The target, an ATP-dependent DNA ligase from Nocardia: MLAISGKPPDSADWAVEMKWDGARILAICRNGQCRLFSRNQRELTASFPDITQAVIDRAGGRELIVDGEVVSQTSTGAPQFGLLQRRLHVRRPSRELLRTVPAQLFAFDLLGQDGVSTMGEAYLTRRERLDALALAGPHLTVPPFWRDVPAEQLLTVAAEHHLEGIVSKRVNSSYRPGRSRSWVKTVLRQRLEAIVVAHLPSGSSATAGFGALVLAAHDPAGELVYLGTVGTGWSNAERRSLRAQFDRLAAAEPTIAGPVPHTVAAAARWIHPGLVATIEYREATIGGLRHPSWIGLRDDIDPDQVFLP

The starting design, a 68-residue minibinder: SIEEKEARLRELLANPTAETVEEIRRLAEELKEEYEEENEDDEDYPPVAILFFIASIILKLPPYLKKN

Predicted structure:
């Protein structure tokens, strides 16, 4: 179930949750095993042995289908997607990686229990069942929701804590696959997914660096077209890691269709499309993104599902 | 014990109420102090730090929090 964007609804028919900054995950626990799936149905089980073990332990032999968000936290406990990306594509992570990049599953919905679907039940009933399971433990968090706090107050607190925003959920709604008006997200900054198709040199002629990245997405006809550039949002260490990935993906010819600004086309070092990233921005314009900032790579998102906003 | 305090805090954070908000505050403060005394600085993030973050969100909301 995917939220639509909008202002928070103003009625007693809605519950509100914080919007946690991470990766959407479906956890399927049965027969003493737990499997994790991304939003695009990619299996992530091997990347999160800490989470799968926690779900198995807390399930206590029950069958469960749980919807949630995987987050990694800083030393102060704040969720940070940049930390999570160090885990997302690493199969069978080392003990050191598990220690230095902790991960939590924020379980916020229940879709199945003991071989019976709960998707047809109201949101409040699904949350009552989820609470009754007592799933909270190491690596497994059941976050709160509110019905009696004004959404504007929750959004203010979300802003103070640098969260992505809030999600309003209709209390009497069933769970449906795909996008639904029963879930409304209210975000503090806009985000989109984009495909990296080139890098641009920095003004210092650095041989191992880049100054900006060229972004693309699919148009309604399915053609990969220019979206804009991003020139900030990464550390020096992240820049070096990204450059090594780009070198392995180098393309001899442009990898997108349609018009590209002449200054971009003249400087672009093209790569084969396959790297999806989240970009934060103020607004999209005909000329590109206003005030774009790099958030991180998204290994949980299929490039073929990345479309223009 | 630290483990018992962690388990209790995790339980309370899933369903905060006006009756439990002071227990949440107390447990978060106690656990934070205990981890500051015992932890070595070797790049490990304690898993409990996420609980302090969630608690800080809840404690910014007035004590009209209710069972959900």
């Amino acid at each position: 179930m995917l939220a639509i964007s909008g202002k928070p609804p103003d009625s007693a028919d809605w519950a509100v949750e914080m919007k946690w900054d991470g990766a959407r995950i479906l956890a399927i626990c049965r027969n003493g095993q737990c499997r994790l799936f991304s939003r695009n149905q990619r299996e992530l089980t091997a990347s999160f042995p800490d989470i799968t073990q926690a779900v198995i332990d807390r399930a206590g032999g029950r069958e469960l289908i749980v919807d949630g968000e995987v987050v990694s936290q800083t030393s102060t406990g704040a969720p940070q997607f940049g930390l999570l990306q160090r885990r997302l594509h690493v199969r069978r992570p080392s003990r050191e990686l598990l220690r230095t990049v902790p991960a939590q599953l924020f379980a916020f919905d229940l879709l199945g229990q003991d071989g019976v679907s709960t998707m047809g039940e109201a949101y409040l009933t699904r949350r009552e069942r989820l609470d009754a399971l007592a799933l909270a433990g190491p690596h497994l968090t059941v976050p709160p929701f509110w019905r009696d706090v004004p959404a504007e107050q929750l959004l203010t607190v979300a802003a103070e804590h640098h969260l992505e925003g809030i999600v309003s959920k209709r209390v009497n709604s069933s769970y449906r696959p795909g996008r639904s008006r029963s879930w409304v997200k209210t975000v503090l900054r806009q985000r989109l997914e984009a495909i990296v198709v080139a890098h641009l040199p920095s003004g210092s002629s650095a041989t191992a660096g880049f100054g900006a990245l060229v972004l693309a997405a699919h148009d309604p006809a399915g053609e990969l077209v220019y979206l804009g550039t991003v020139g900030t949002g990464w550390s020096n260490a992240e820049r070096r890691s990204l450059r090594a990935q780009f070198d392995r993906l180098a393309a001899a010819e442009p990898t997108i269709a349609g018009p590209v600004p002449h200054t971009v086309a003249a400087a672009a070092r093209w790569i084969h499309p396959g790297l999806v990233a989240t970009i934060e921005y103020r607004e999209a314009t005909i000329g590109g993104l206003r005030h774009p900032s790099w958030i991180g790579l998204r290994d949980d998102i299929d490039p073929d599902q990345v479309f223009l906003p | 014990s630290i483990e018992e305090k962690e388990a209790r805090l995790r339980e309370l954070l899933a369903n905060p109420t006006a009756e439990t908000v002071e227990e949440i505050r107390r447990l978060a403060e106690e656990l934070k102090e205990e981890y500051e005394e015992e932890n070595e600085d070797d790049e490990d993030y304690p898993p409990v730090a996420i609980l302090f973050f969630i608690a800080s969100i809840i404690l910014k909301l007035p004590p009209y929090l209710k069972k959900n």

The binder lays its third helix across a largely hydrophobic target surface that includes W20, P79, F106, V157 and H161, beside a loop running from Q73 to P79. Its first helix meets target A136, G137 and V142. All structures and binding outcomes here come from computation, not measurement.

The first mutant, A49L, enlarges a binder alanine that only grazes target T74 to G77. The edit is predicted to be severely damaging. No reliable complex emerges, but a branched hydrophobic side chain may fit poorly against this polar loop.

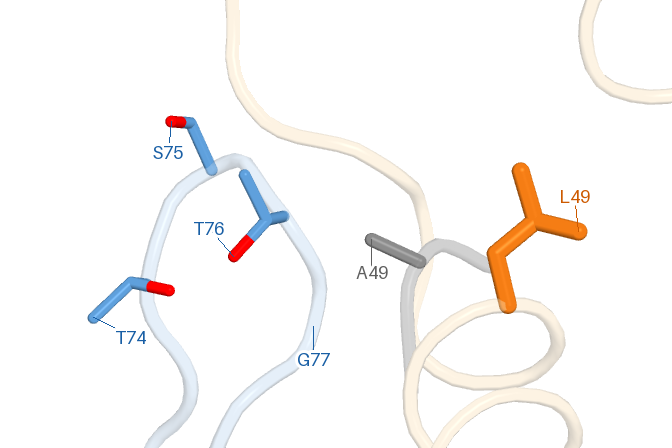
A49L on the earlier pose beside target T74 to G77, with the old side chain gray, the new one orange and target residues blue. In every panel, a dashed line is a polar contact in that particular model; the text goes by what most predictions agree on, which may be fewer bonds.

In R10Y/K60E, the arginine lies against target A136 and G137, hydrogen bonding to the G137 backbone, while the lysine rests on target V157 and H161. Predicted affinity decreases. Y10 keeps the old contacts and adds target P138. E60 gains a hydrogen bond to H161 but sits near target E160, so repulsion may outweigh the gains.

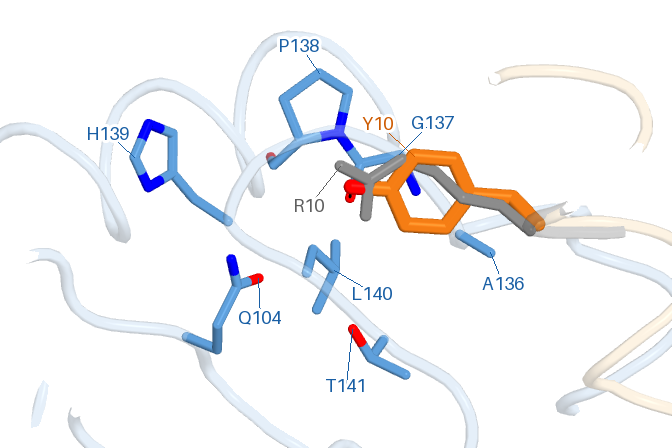
R10Y beside target A136, G137 and P138.

E43D/Y64K changes a loop glutamate with no steady partner and a tyrosine touching target V149. This mutant underperforms badly in silico and cannot be placed with confidence. Trading an aromatic ring for a charge beside valine could be the cost, though neither edit is tested alone.

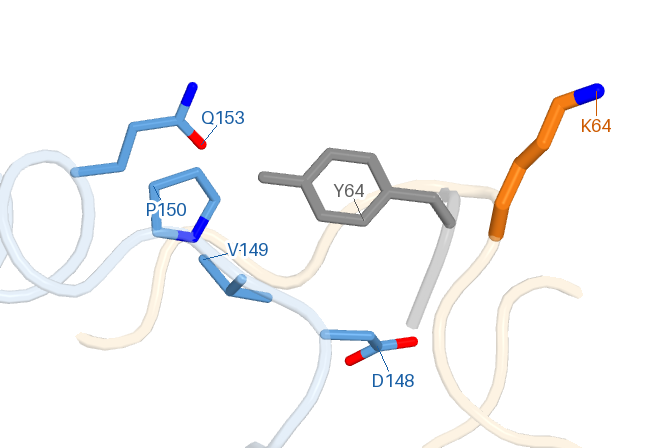
Y64K on the earlier pose, near target D148, V149 and Q153.

N68R alters the binder's C-terminal residue, which has no lasting contact with the target. Predicted affinity is essentially unchanged. The arginine finds no partner either, and the edit is not kept.

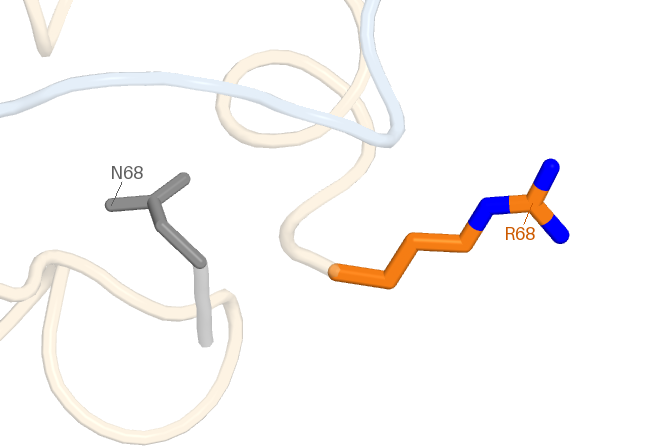
N68R, with no target residue close enough to draw.

F53W enlarges a ring nestled among target W20, G77, A78, P79, H161 and L163. The modelled interaction gets far weaker, leaving no trustworthy pose. The pocket probably cannot accommodate the shape of an indole.

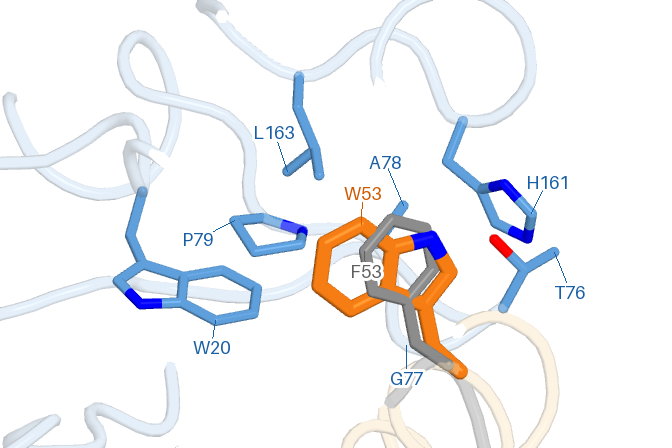
F53W among target W20, P79, H161 and L163.

F53I/Y64M replaces the same phenylalanine, along with the tyrosine on target V149. The pair is predicted to be very damaging, and its placement is uncertain. Both replacements at 53 are consistent with a pocket matched to a flat phenyl ring, although Y64M may contribute here.

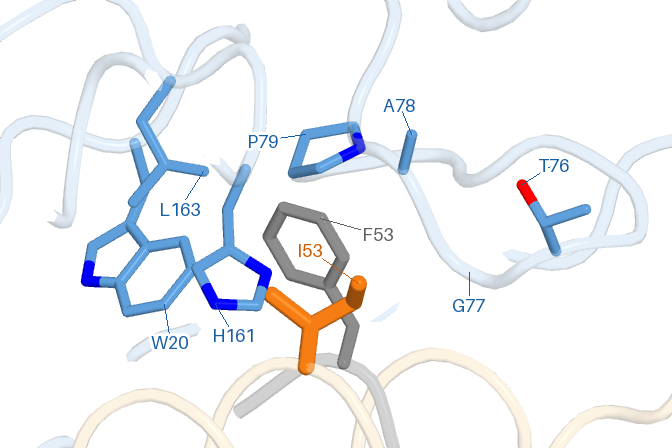
F53I among target W20, P79, H161 and L163.

Y45H shrinks a ring that contacts target T74, S75, L83 and P102. The edit is predicted to be tolerated, without clear benefit, and is not kept. H45 retains only S75, while binder D44 stops packing against target R99 and binder I58 reaches target P144. The tyrosine's broad contact seems dispensable.

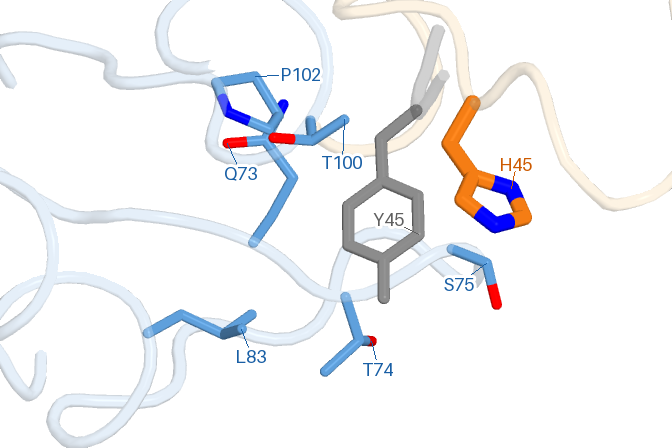
Y45H near target T74, S75, L83 and P102.

I50R/L61M changes an isoleucine seated against target Q73, P79, Q104 and F106, and a leucine against target W146 and L154. Predicted affinity decreases sharply. There is no dependable structure to inspect, but burying a long, charged arginine seems a likelier cause than the milder change to methionine.

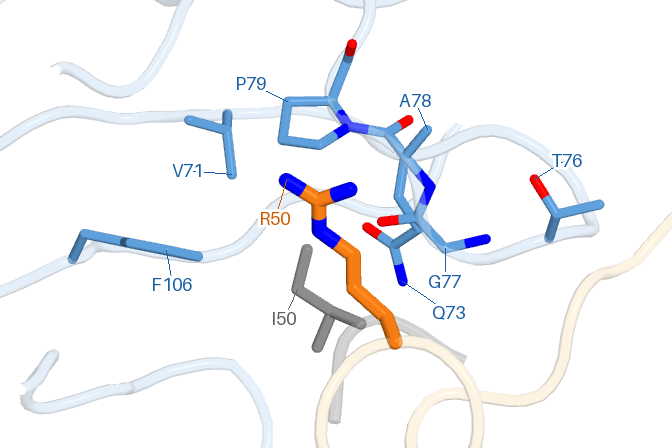
I50R on the earlier pose, near target Q73, P79 and F106.

R10E/I54L edits the arginine on target A136 and G137 and an isoleucine on target F106. The mutant underperforms the starting design in silico. E10 still touches G137 but loses A136 and the hydrogen bond, and L54 trades F106 for target W20. Binder I50, F53 and I57 also shed contacts, suggesting that the helix sits less snugly. Either edit could be responsible.

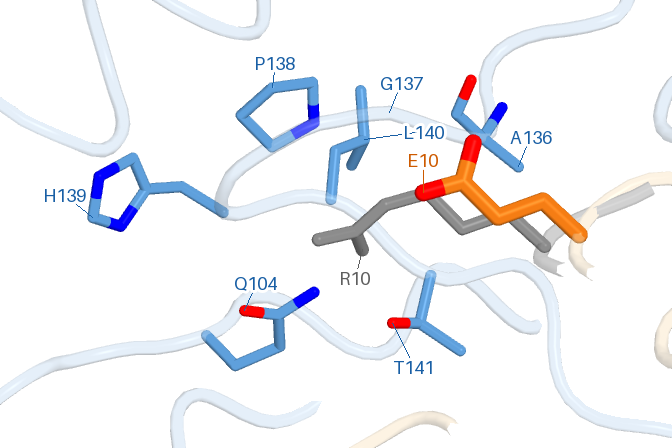
R10E beside target A136, G137 and P138.

In P47L/S56D, the proline's backbone hydrogen bonds to target Q73, and the serine hydrogen bonds to target H161. The modelled interaction gets stronger, making this the running best. L47 lies against target Q104 and H139, with a backbone hydrogen bond to Q104, and D56 keeps the bond to H161. Binder P46 takes over the Q73 bond and touches target P102, and binder I54 gains target P144, while binder D44 and Y45 lose packing. Leucine's added surface plausibly helps, as may a carboxylate beside histidine, but their effects cannot be separated.

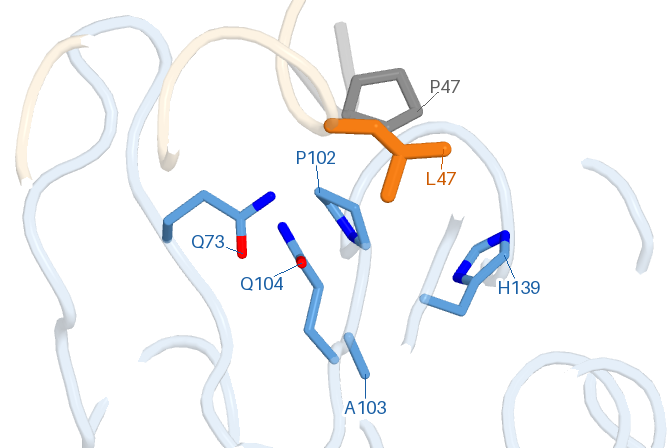
P47L among target Q73, P102, Q104 and H139.

On this new background, E43Q/I58W changes a glutamate that now forms a salt bridge with target R99 and an isoleucine that skims target P144 and W146. The combination is predicted to be highly damaging, with no well-defined complex. Glutamine gives up the charge needed for the bridge, and tryptophan may crowd the interface.

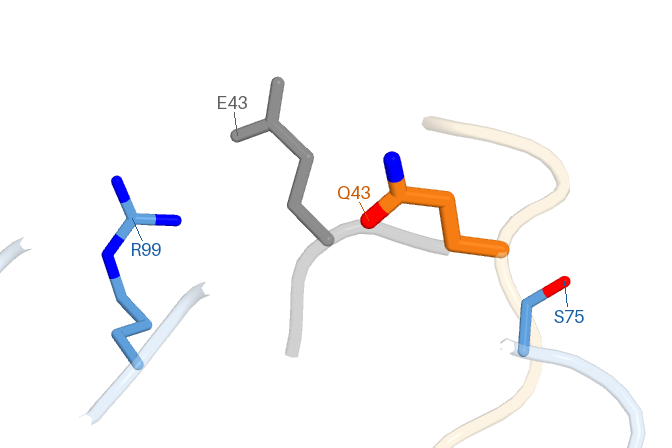
E43Q on the earlier pose, near target S75 and R99.

Y45R/K60Y replaces two residues that now make only glancing contact, the tyrosine with target S75 and the lysine with target V157, E160 and H161. Against the running best, predicted affinity decreases. Y60 settles onto V157 and H161, but R45 has no steady partner and binder P63 loses target V149. These small shifts do not clearly explain the result.

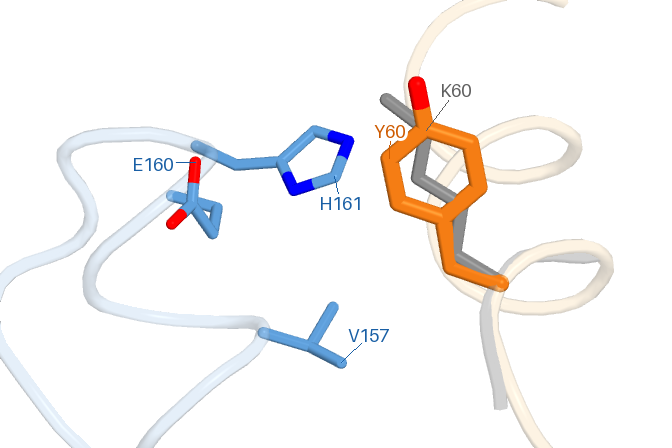
K60Y beside target V157, E160 and H161.

L13I/I57F alters a leucine brushing target V142 and P144 and an isoleucine set against target W20, V157 and H161. The modelled interaction gets much weaker. I13 only grazes P144, while F57 exchanges W20 for target M18 and W146 and keeps its other partners. The ring reaches more residues yet may fit them less well, although L13I could share the blame.

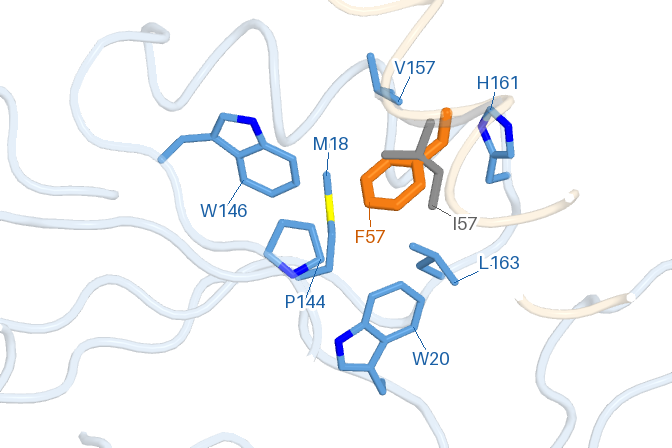
I57F among target M18, W20, W146, V157 and H161.

A49K returns to the alanine at the fringe of target S75, T76 and G77. This mutant outperforms the running best in silico, and the edit is carried forward with P47L/S56D. K49 hydrogen bonds to the backbone of S75. Leucine, tried on the earlier background, had no such option, which suggests that this spot accepts a long side chain if it is flexible and has a polar tip.

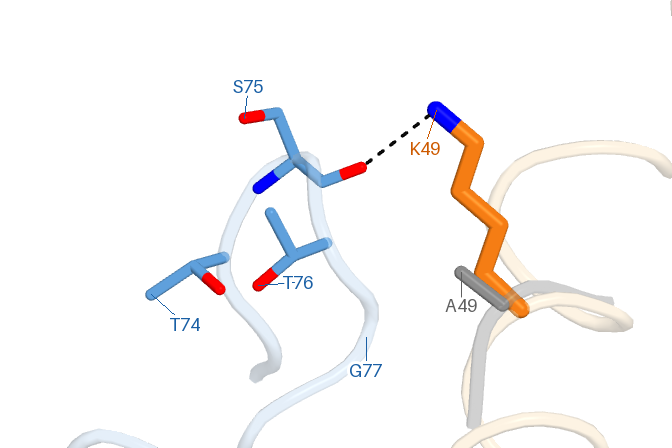
A49K beside target T74 to G77.

N39G/I50T changes a loop asparagine with no stable target contact and the isoleucine now resting on target P79, Q104 and F106. The pair is predicted to be advantageous and joins the running best. G39 gains no partner. T50 stays against Q104 and F106 and hydrogen bonds to Q104 and the backbone of target G77. Meanwhile, binder P46 and L47 lose their backbone hydrogen bonds to the target, and binder F53 loses target W20. Unlike arginine, threonine is probably compact enough to satisfy polar groups within this space, though an effect of glycine on the binder's loop cannot be excluded.

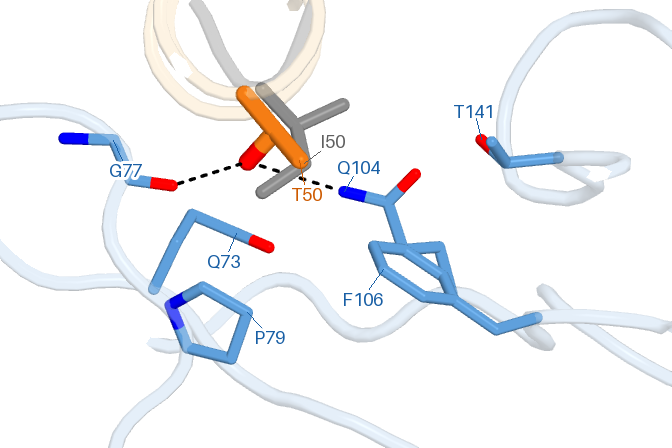
I50T among target G77, P79, Q104 and F106.

The best design overall carries N39G/P47L/A49K/I50T/S56D. It far outperforms the start in silico, and its interface is modelled with confidence.

Its sequence: SIEEKEARLRELLANPTAETVEEIRRLAEELKEEYEEEGEDDEDYPLVKTLFFIADIILKLPPYLKKN

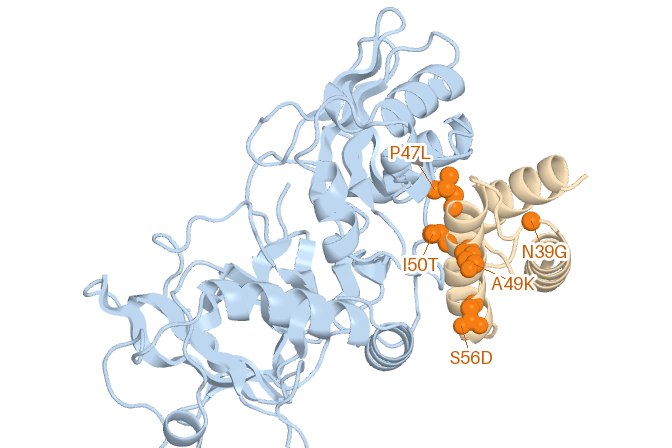
The final complex, with the target pale blue, the binder pale orange and the side chains that differ from the start as orange spheres.

For this target, the predictions favor a helix with a closely fitted hydrophobic face. That means phenylalanine at binder position 53 against target P79, H161 and L163, isoleucine at 54 against target F106 and P144, isoleucine at 57 against target W20 and V157, and leucine just past the helix at 61 against target W146 and L154. The evidence is most direct for F53, since the others change only in pairs. Binder R10, A14 and P16 supply a second patch along target A136 to P144.

Around that core, the predictions favor hydrogen bonding: a flexible donor at binder 49 for the target S75 backbone, a small polar side chain at 50 for target G77 and Q104, and an acceptor at 56 for target H161. Leucine at 47 extends the packing to target H139. Of these edits, only A49K is shown to help by itself.

The predictions argue against leucine at binder 49 and tryptophan at 53. With less certainty, because the edits come in pairs, they also disfavor aromatic bulk at 57 or 58, arginine at 50, an acid at 60 near target E160, and replacement of binder R10, E43 or Y64.